The target is the alkaline shock family protein YloU from Actinomycetes.

Target sequence: MTSAATELAGVTARPEATELPGATTIDERVVRRIAARAATEVAGVEPDVRVRAEVVGTGATLHVRLPVRYPSPVARVTDACRAHLIARTEALTGLTVPRVDIEVSAMVPEPPERRVR

Starting antibody Fv, with heavy (H:) and light (L:) chains each numbered sequentially: VH: QVQLKQSGPGLVQPSQSLSITCTVSGFSLSDYEMHWVRQSPGKGLEWLGVILEIGYALYNTPFTSRLSINKDNSKSQVFFKMNSLQSNDTAIYYCAREVLGHGIYFDYWGQGTLVTVSA VL: DILLTQSPVILSVSPGERVSFSCRASQSIGSSLHWYQQRTNGSPRLLIKYANQLESGIPSRFSGSGSGTDFTLSINSVESEDIADYYCQQSYRAPLTFGAGTKLELK

The two are predicted to dock like this:
């Protein structure tokens, strides 16, 4: 079910250094990694983003556990995250992302500024 | 100073393989997606694929069966290999760096590798 | 696949004239359209990102406009160094695609 879904996007994924036999579909693990990286690019998102992906046909559904920096506006961060995850995933994979479910997993206080990253 | 320097052959016999190395400097290869694009008289600029910063490659579907993109972050090198070349594969092959952040567009390109597949 | 159609194939203008390059997408791509310059024997050079955002280091005589399906690159006063081919590229959905290009030549 999951592996058959990615063939139609005009893009085919293969792991680095390893050739998968008959691999003409996008691995759900790759979709998860693309989305997790994309989430960390959004202002107000803390590290340790967890993503699950389900690929069905040419579509992908994402389920995201999103740690958010306190006191960032949660609605703004989650809206930006949803938009960016959809845009990034669709642009790289050619899949459509009709659904992104976001759960705020933590509100993380910003550490003292002395060593800010 | 960002630089992408390509190696590779100029002349390839039909059915043989093409290998190009793109050596990068001025940035960490572990932080960026690297793309391959070729330019031919018949099809113009054509996107071939990408190697993601995490080391996983995505290919334009027509090339999936014969194209392999790999990298070595410690050597700052991206490797392009394409098998079973035919005359319509004659093109200039480029590596290109995807910008950080939002969007997929290429701020730096290699100098290109002209590949001619003899008839 | 999203097709990008560039017109005209060749633009011939005199130095100092304004010139415009057209790129039309086969479906709406929002603002996910980027422009490149390629001089003879050179590699593509990014000019405009996201339809209208000038890349750092690119002269201000270059500008971009459009959204959806119709996009325009403009040079408000052409200089001799602008002789090149110009390409559009979409990043709305893979596979990434390019237009066939417009050649700019001076009269």
């Amino acid at each position: 079910m999951t592996s058959a879904a990615t063939e139609l996007a005009g893009v085919t994924a293969r792991p680095e250094a390893t050739e998968l036999p008959g691999a003409t579909t996008i691995d759900e693990r790759v979709v998860r990694r693309i989305a997790a990286r994309a989430a960390t690019e959004v202002a107000g998102v803390e590290p340790d983003v967890r993503v699950r992906a389900e690929v069905v046909g040419t579509g992908a559904t994402l389920h995201v556990r999103l740690p958010v920096r306190y006191p960032s506006p949660v609605a703004r961060v989650t809206d930006a995250c949803r938009a960016h995850l959809i845009a990034r995933t669709e642009a790289l994979t050619g899949l459509t992302v009709p659904r992104v479910d976001i759960e705020v997993s933590a509100m993380v206080p910003e550490p003292p500024e002395r060593r800010v990253r | 100073q960002v630089q992408l320097k390509q190696s590779g052959p100029g002349l390839v016999q039909p059915s043989q393989s093409l290998s190009i190395t793109c050596t990068v400097s001025g940035f960490s290869l572990s932080d960026y997606e690297m793309h391959w694009v070729r330019q031919s008289p018949g099809k113009g600029l054509e996107w071939l694929g990408v190697i993601l910063e995490i080391g996983y490659a995505l290919y334009n579907t027509p090339f999936t069966s014969r194209l392999s993109i790999n990298k070595d972050n410690s050597k700052s090198q991206v490797f392009f290999k394409m098998n079973s070349l035919q005359s319509n594969d004659t093109a200039i092959y480029y590596c290109a760096r995807e910008v950080l952040g939002h969007g997929i567009y290429f701020d730096y390109w290699g100098q290109g590798t002209l590949v001619t597949v003899s008839a | 696949d999203i097709l990008l159609t560039q017109s005209p194939v060749i633009l011939s203008v005199s130095p100092g004239e304004r010139v415009s390059f057209s790129c039309r997408a086969s479906q709406s791509i929002g603002s996910s359209l980027h422009w490149y310059q390629q001089r003879t024997n050179g590699s593509p050079r990014l000019l405009i990102k996201y339809a209208n955002q000038l890349e750092s280091g690119i002269p201000s005589r270059f500008s971009g406009s459009g959204s959806g399906t119709d996009f325009t690159l403009s040079i408000n006063s052409v200089e001799s160094e602008d002789i090149a081919d110009y390409y559009c590229q979409q990043s709305y959905r893979a596979p990434l695609t390019f237009g066939a290009g417009t050649k700019l030549e001076l009269k």

All structures and outcomes here are computed predictions, not measurements.

## Mutant 1: H:E98D

The replacement is E to D at position H:98, in CDR-H3, where glutamate forms a salt bridge with target R88. Here's the takeaway: predicted binding deteriorates. Aspartate keeps the bridge, so the contacts alone do not explain the decline, though its shorter reach may matter.

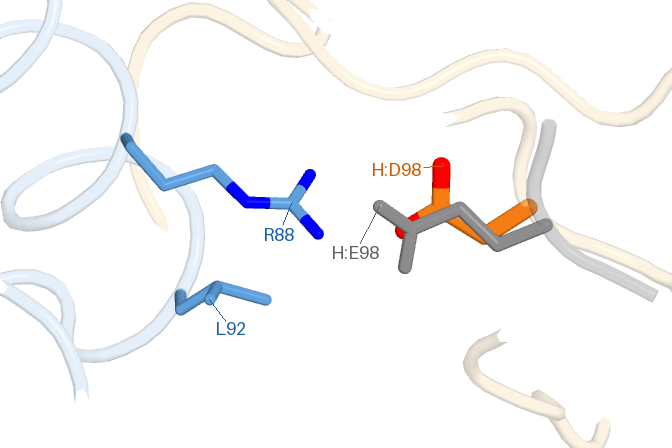
H:E98D beside target R88 and L92, with the old side chain gray, the new one orange and the target blue. Each close-up shows one of several predicted models, with close polar atoms joined by dashes; the text follows the consensus of the predictions, so the two can differ.

## Mutant 2: H:I104S

H:I104 rests against target A91 and L92. If the binder undergoes I to S at this position, its complex is expected to form far less readily. No reliable binding mode emerges. Small, polar serine probably cannot cover this hydrophobic patch.

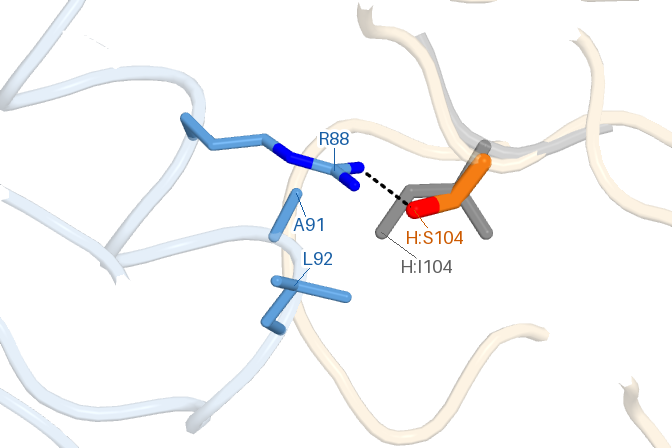
H:I104S with target R88, A91 and L92.

## Mutant 3: H:Y56R

In CDR-H2, H:Y56 lies against target V30. In the presence of Y to R at this position, modelled binding appears greatly diminished. The complex has no dependable arrangement, perhaps because the added positive charge is repelled by the arginines flanking V30.

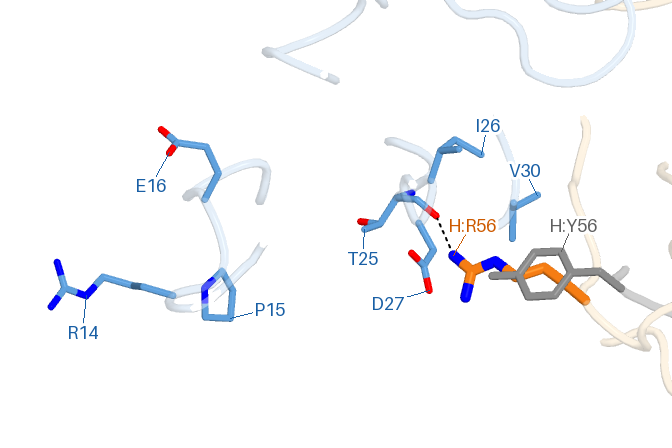
H:Y56R with target residues including R14, D27 and V30.

## Mutant 4: L:P95H

L:P95, in CDR-L3, contacts target G10. The binder with P to H at this position is predicted to underperform the current lead, still the starting design, by a wide margin. Its placement on the target becomes uncertain. Proline restricts the backbone and may hold this loop in a shape that histidine cannot maintain.

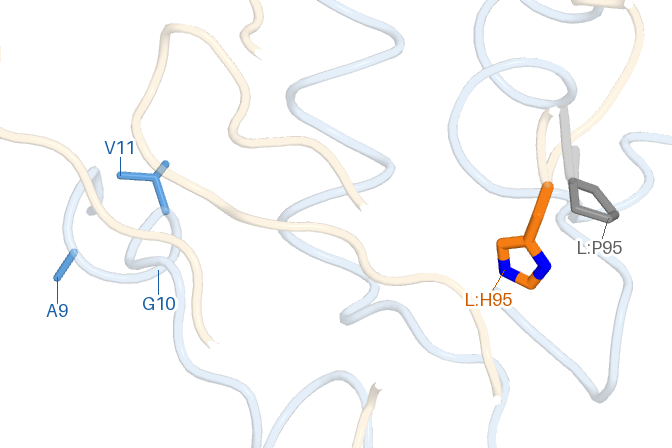
L:P95H with target A9, G10 and V11.

## Mutant 5: L:A94G

L:A94 touches target V11 and shares a backbone hydrogen bond with target A91. The variant with A to G at this position, set against the current lead, is a stronger binder in the prediction and is carried forward. Glycine gives up the V11 contact but bonds to the backbones of both E90 and A91. Its flexibility plausibly lets the loop settle against the end of that helix.

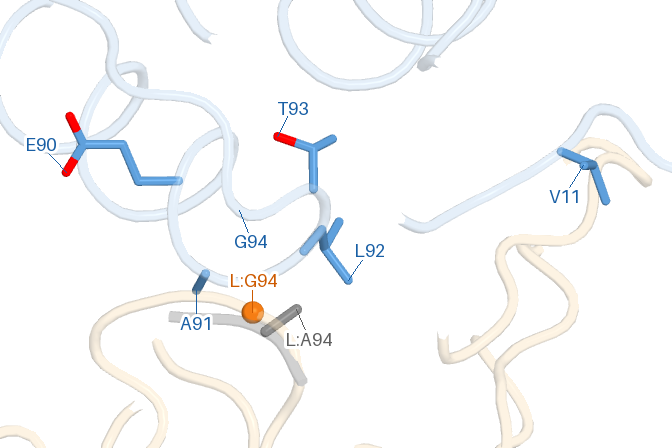
L:A94G with target V11 and the stretch from E90 to G94.

## Mutant 6: H:H102S

Next comes H to S at position H:102, where the histidine presses against target H84 and hydrogen-bonds to it. The takeaway is that computed binding deteriorates. Serine only grazes H84 and seems too short to supply either the bond or the ring's contact surface.

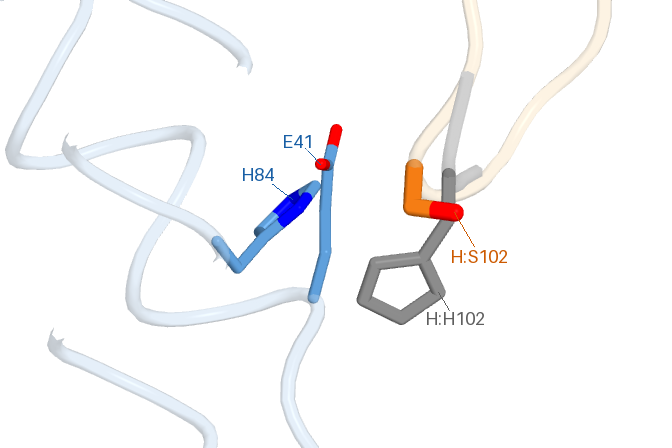
H:H102S with target E41 and H84.

## Mutant 7: H:I54F

H:I54 leans on target R33. If the binder undergoes I to F at this position, the complex is predicted to form more readily, making this mutant the current lead. Phenylalanine has the same partner, so no new contact accounts for the gain. An aromatic face may suit arginine's long side chain and flat, charged tip better.

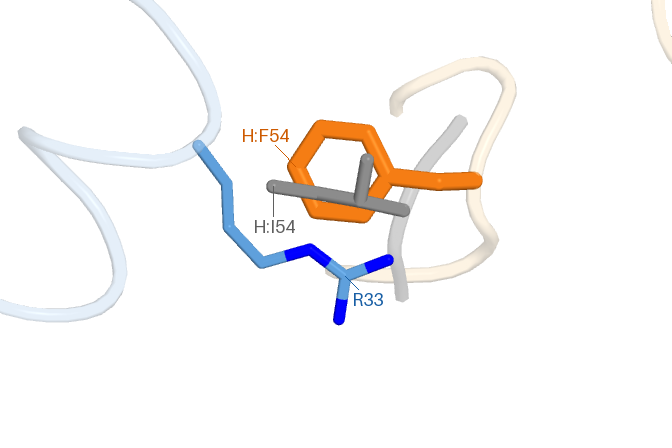
H:I54F beside target R33.

## Mutant 8: H:G103Y

H:G103 makes only glancing contact with target R88. With G to Y at this position, predicted binding appears diminished. Tyrosine engages R88 just as faintly, leaving the loss unexplained by contacts. CDR-H3 may need glycine's backbone freedom here.

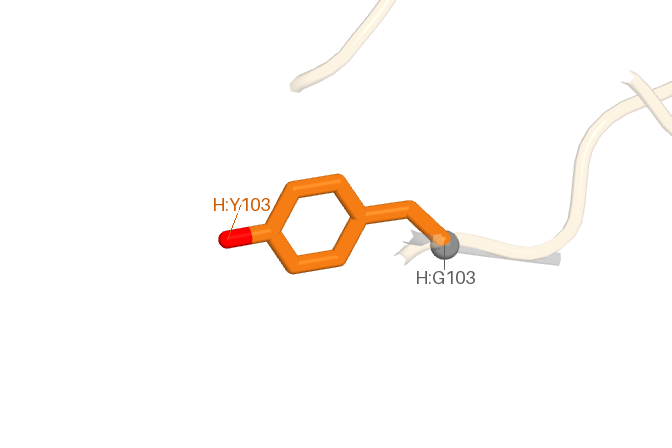
H:G103Y, with no target residue close enough to be drawn.

## Mutant 9: H:L52D

H:L52 nestles against target I34 and L92. The binder with L to D at this position falls far behind the current lead in computed binding. No convincing complex is found. Burying a carboxylate between hydrophobic side chains would strip it of water without offering a partner, a likely cause.

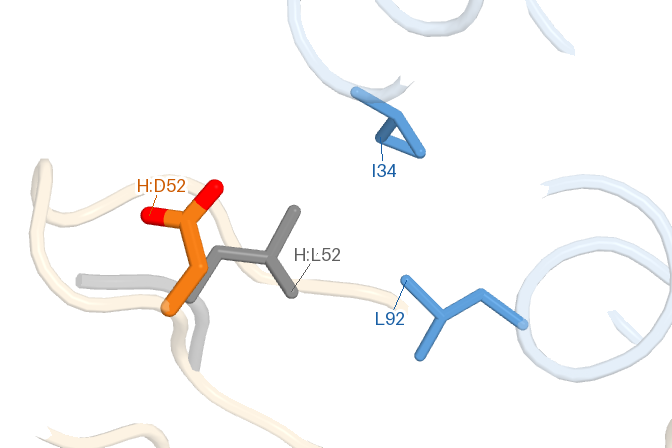
H:L52D laid onto the earlier design's pose, with target I34 and L92.

## Mutant 10: H:Y59F

In the current lead, H:Y59 pairs its backbone with target T12, and both rests on and hydrogen-bonds to target R14. The variant with Y to F at this position is predicted to be a roughly equivalent binder and is not adopted. The T12 bond survives while the R14 contacts disappear, suggesting that they contribute little.

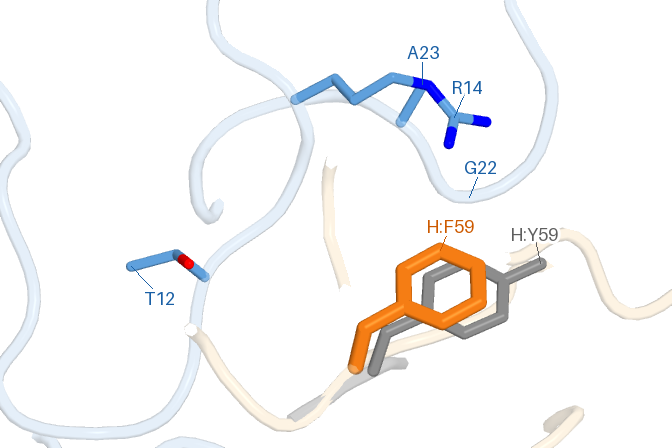
H:Y59F with target T12, R14, G22 and A23.

## Mutant 11: H:G101Y

The replacement is G to Y at position H:101, where glycine just brushes target E41 and H84. The takeaway from the model is that binding deteriorates. Tyrosine gains contact with E41, but neighbouring H:H102 loses its hydrogen bond and packing with H84. The trade appears unfavorable, consistent with mutant 6.

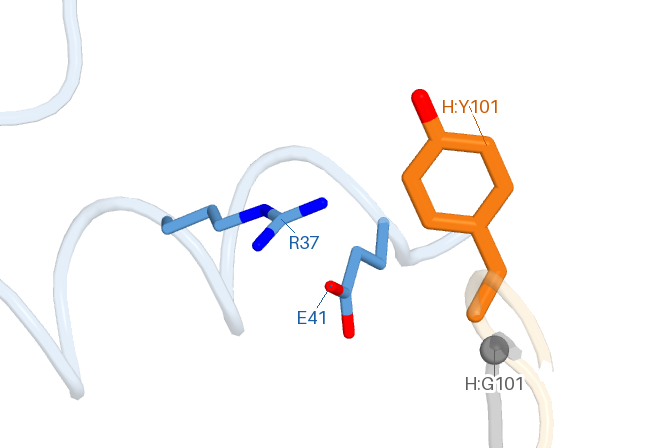
H:G101Y with target R37 and E41.

## Mutant 12: H:Y56D

H:Y56 now contacts target A13 as well as V30. If the binder undergoes Y to D at this position, the complex is expected to form more readily, and this mutant becomes the current lead. Aspartate retains the V30 contact and forms salt bridges with target R29 and R33. Charge complementarity would explain both this gain and the decline with arginine in mutant 3.

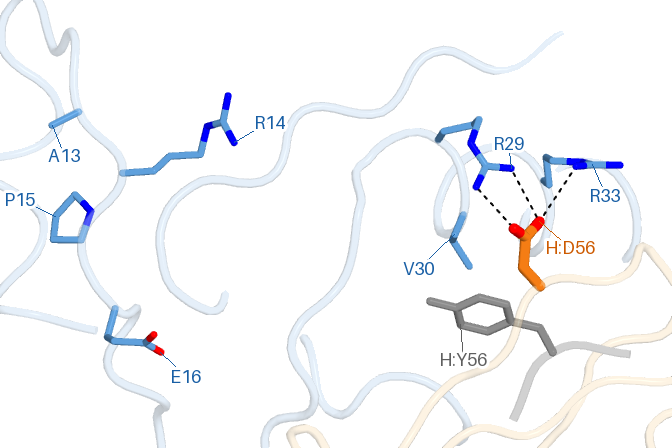
H:Y56D with target residues including A13, R29, V30 and R33.

## Mutant 13: L:L96R

L:L96 lies at the edge of contact with target A91. In the presence of L to R at this position, modelled binding appears sharply diminished. Arginine donates a hydrogen bond to the A91 backbone but brings its charge close to target R88. Repulsion probably outweighs the new bond.

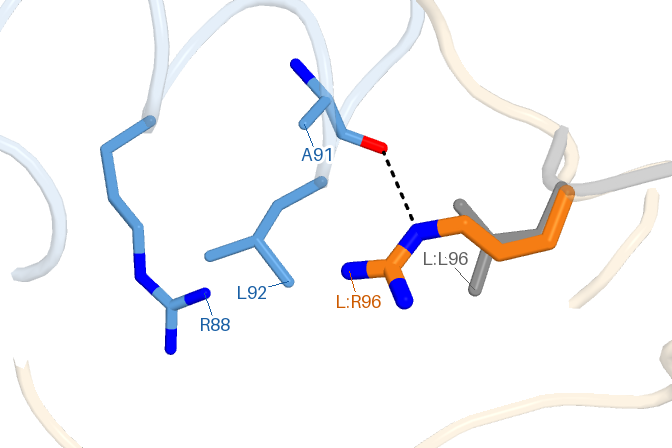
L:L96R with target R88, A91 and L92, the old binder laid onto the new pose.

## Mutant 14: H:I104V

H:I104 still covers target A91 and L92. The binder with I to V at this position roughly matches the current lead in predicted binding and is not retained. Valine keeps only the L92 contact, the binder shifts on the target, and H:L52 loses its own contact with L92. Set beside serine in mutant 2, this suggests that hydrophobic character matters more than exact size.

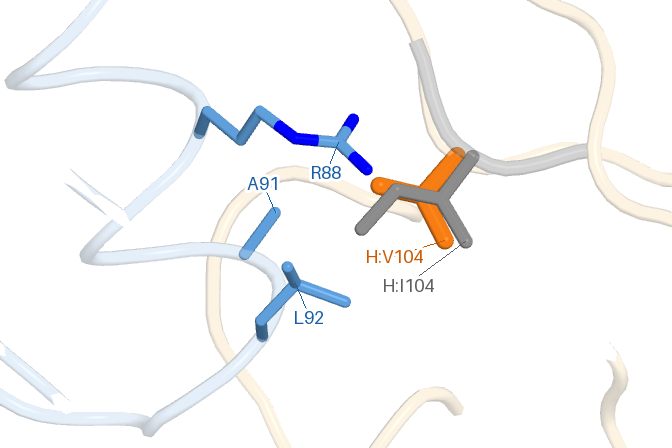
H:I104V with target R88, A91 and L92.

## The final design

The best design is mutant 12, which combines A to G at position L:94, I to F at position H:54 and Y to D at position H:56. It is predicted to bind far better than the starting design, with a confidently modelled interface.

Final sequence: VH: QVQLKQSGPGLVQPSQSLSITCTVSGFSLSDYEMHWVRQSPGKGLEWLGVILEFGDALYNTPFTSRLSINKDNSKSQVFFKMNSLQSNDTAIYYCAREVLGHGIYFDYWGQGTLVTVSA VL: DILLTQSPVILSVSPGERVSFSCRASQSIGSSLHWYQQRTNGSPRLLIKYANQLESGIPSRFSGSGSGTDFTLSINSVESEDIADYYCQQSYRGPLTFGAGTKLELK

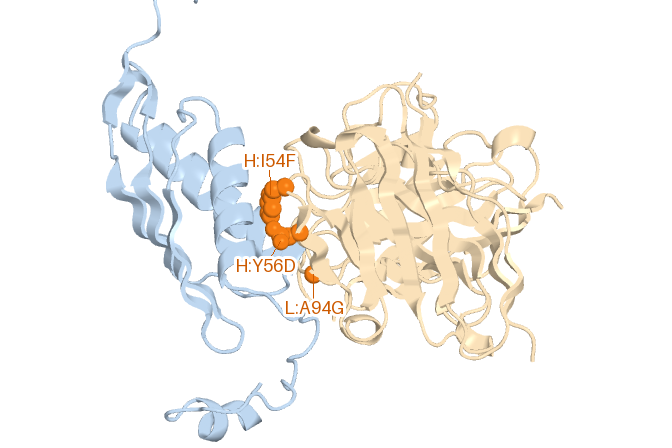
The whole final complex, with the target pale blue, the binder pale orange and side chains that differ from the start as orange spheres.

## What the target wants

The predictions favor acidic side chains facing the target's helical arginines: H:D56 at R29 and R33, H:E53 at R37, and H:E33 and H:E98 at R88, with glutamate preferred to aspartate at H:98. The opposite pairing joins L:R93 to target E90. Of these, only H:56 and H:98 are tested by replacement.

Hydrophobic residues suit the patch formed by target I34, A91 and L92, covered by H:L52, H:L58 and isoleucine or valine at H:104. An aromatic ring at H:54 fits against target R33 and I34. In CDR-L3, glycine is favored at L:94 for backbone bonding to target E90 and A91, and proline is worth keeping at L:95. Histidine is preferred to serine at H:102, although its contact with target H84 is not evident in the final model.

The predictions disfavor positive charge at H:56 or L:96, small polar or charged residues on the hydrophobic patch, and tyrosine in place of the glycines at H:101 and H:103.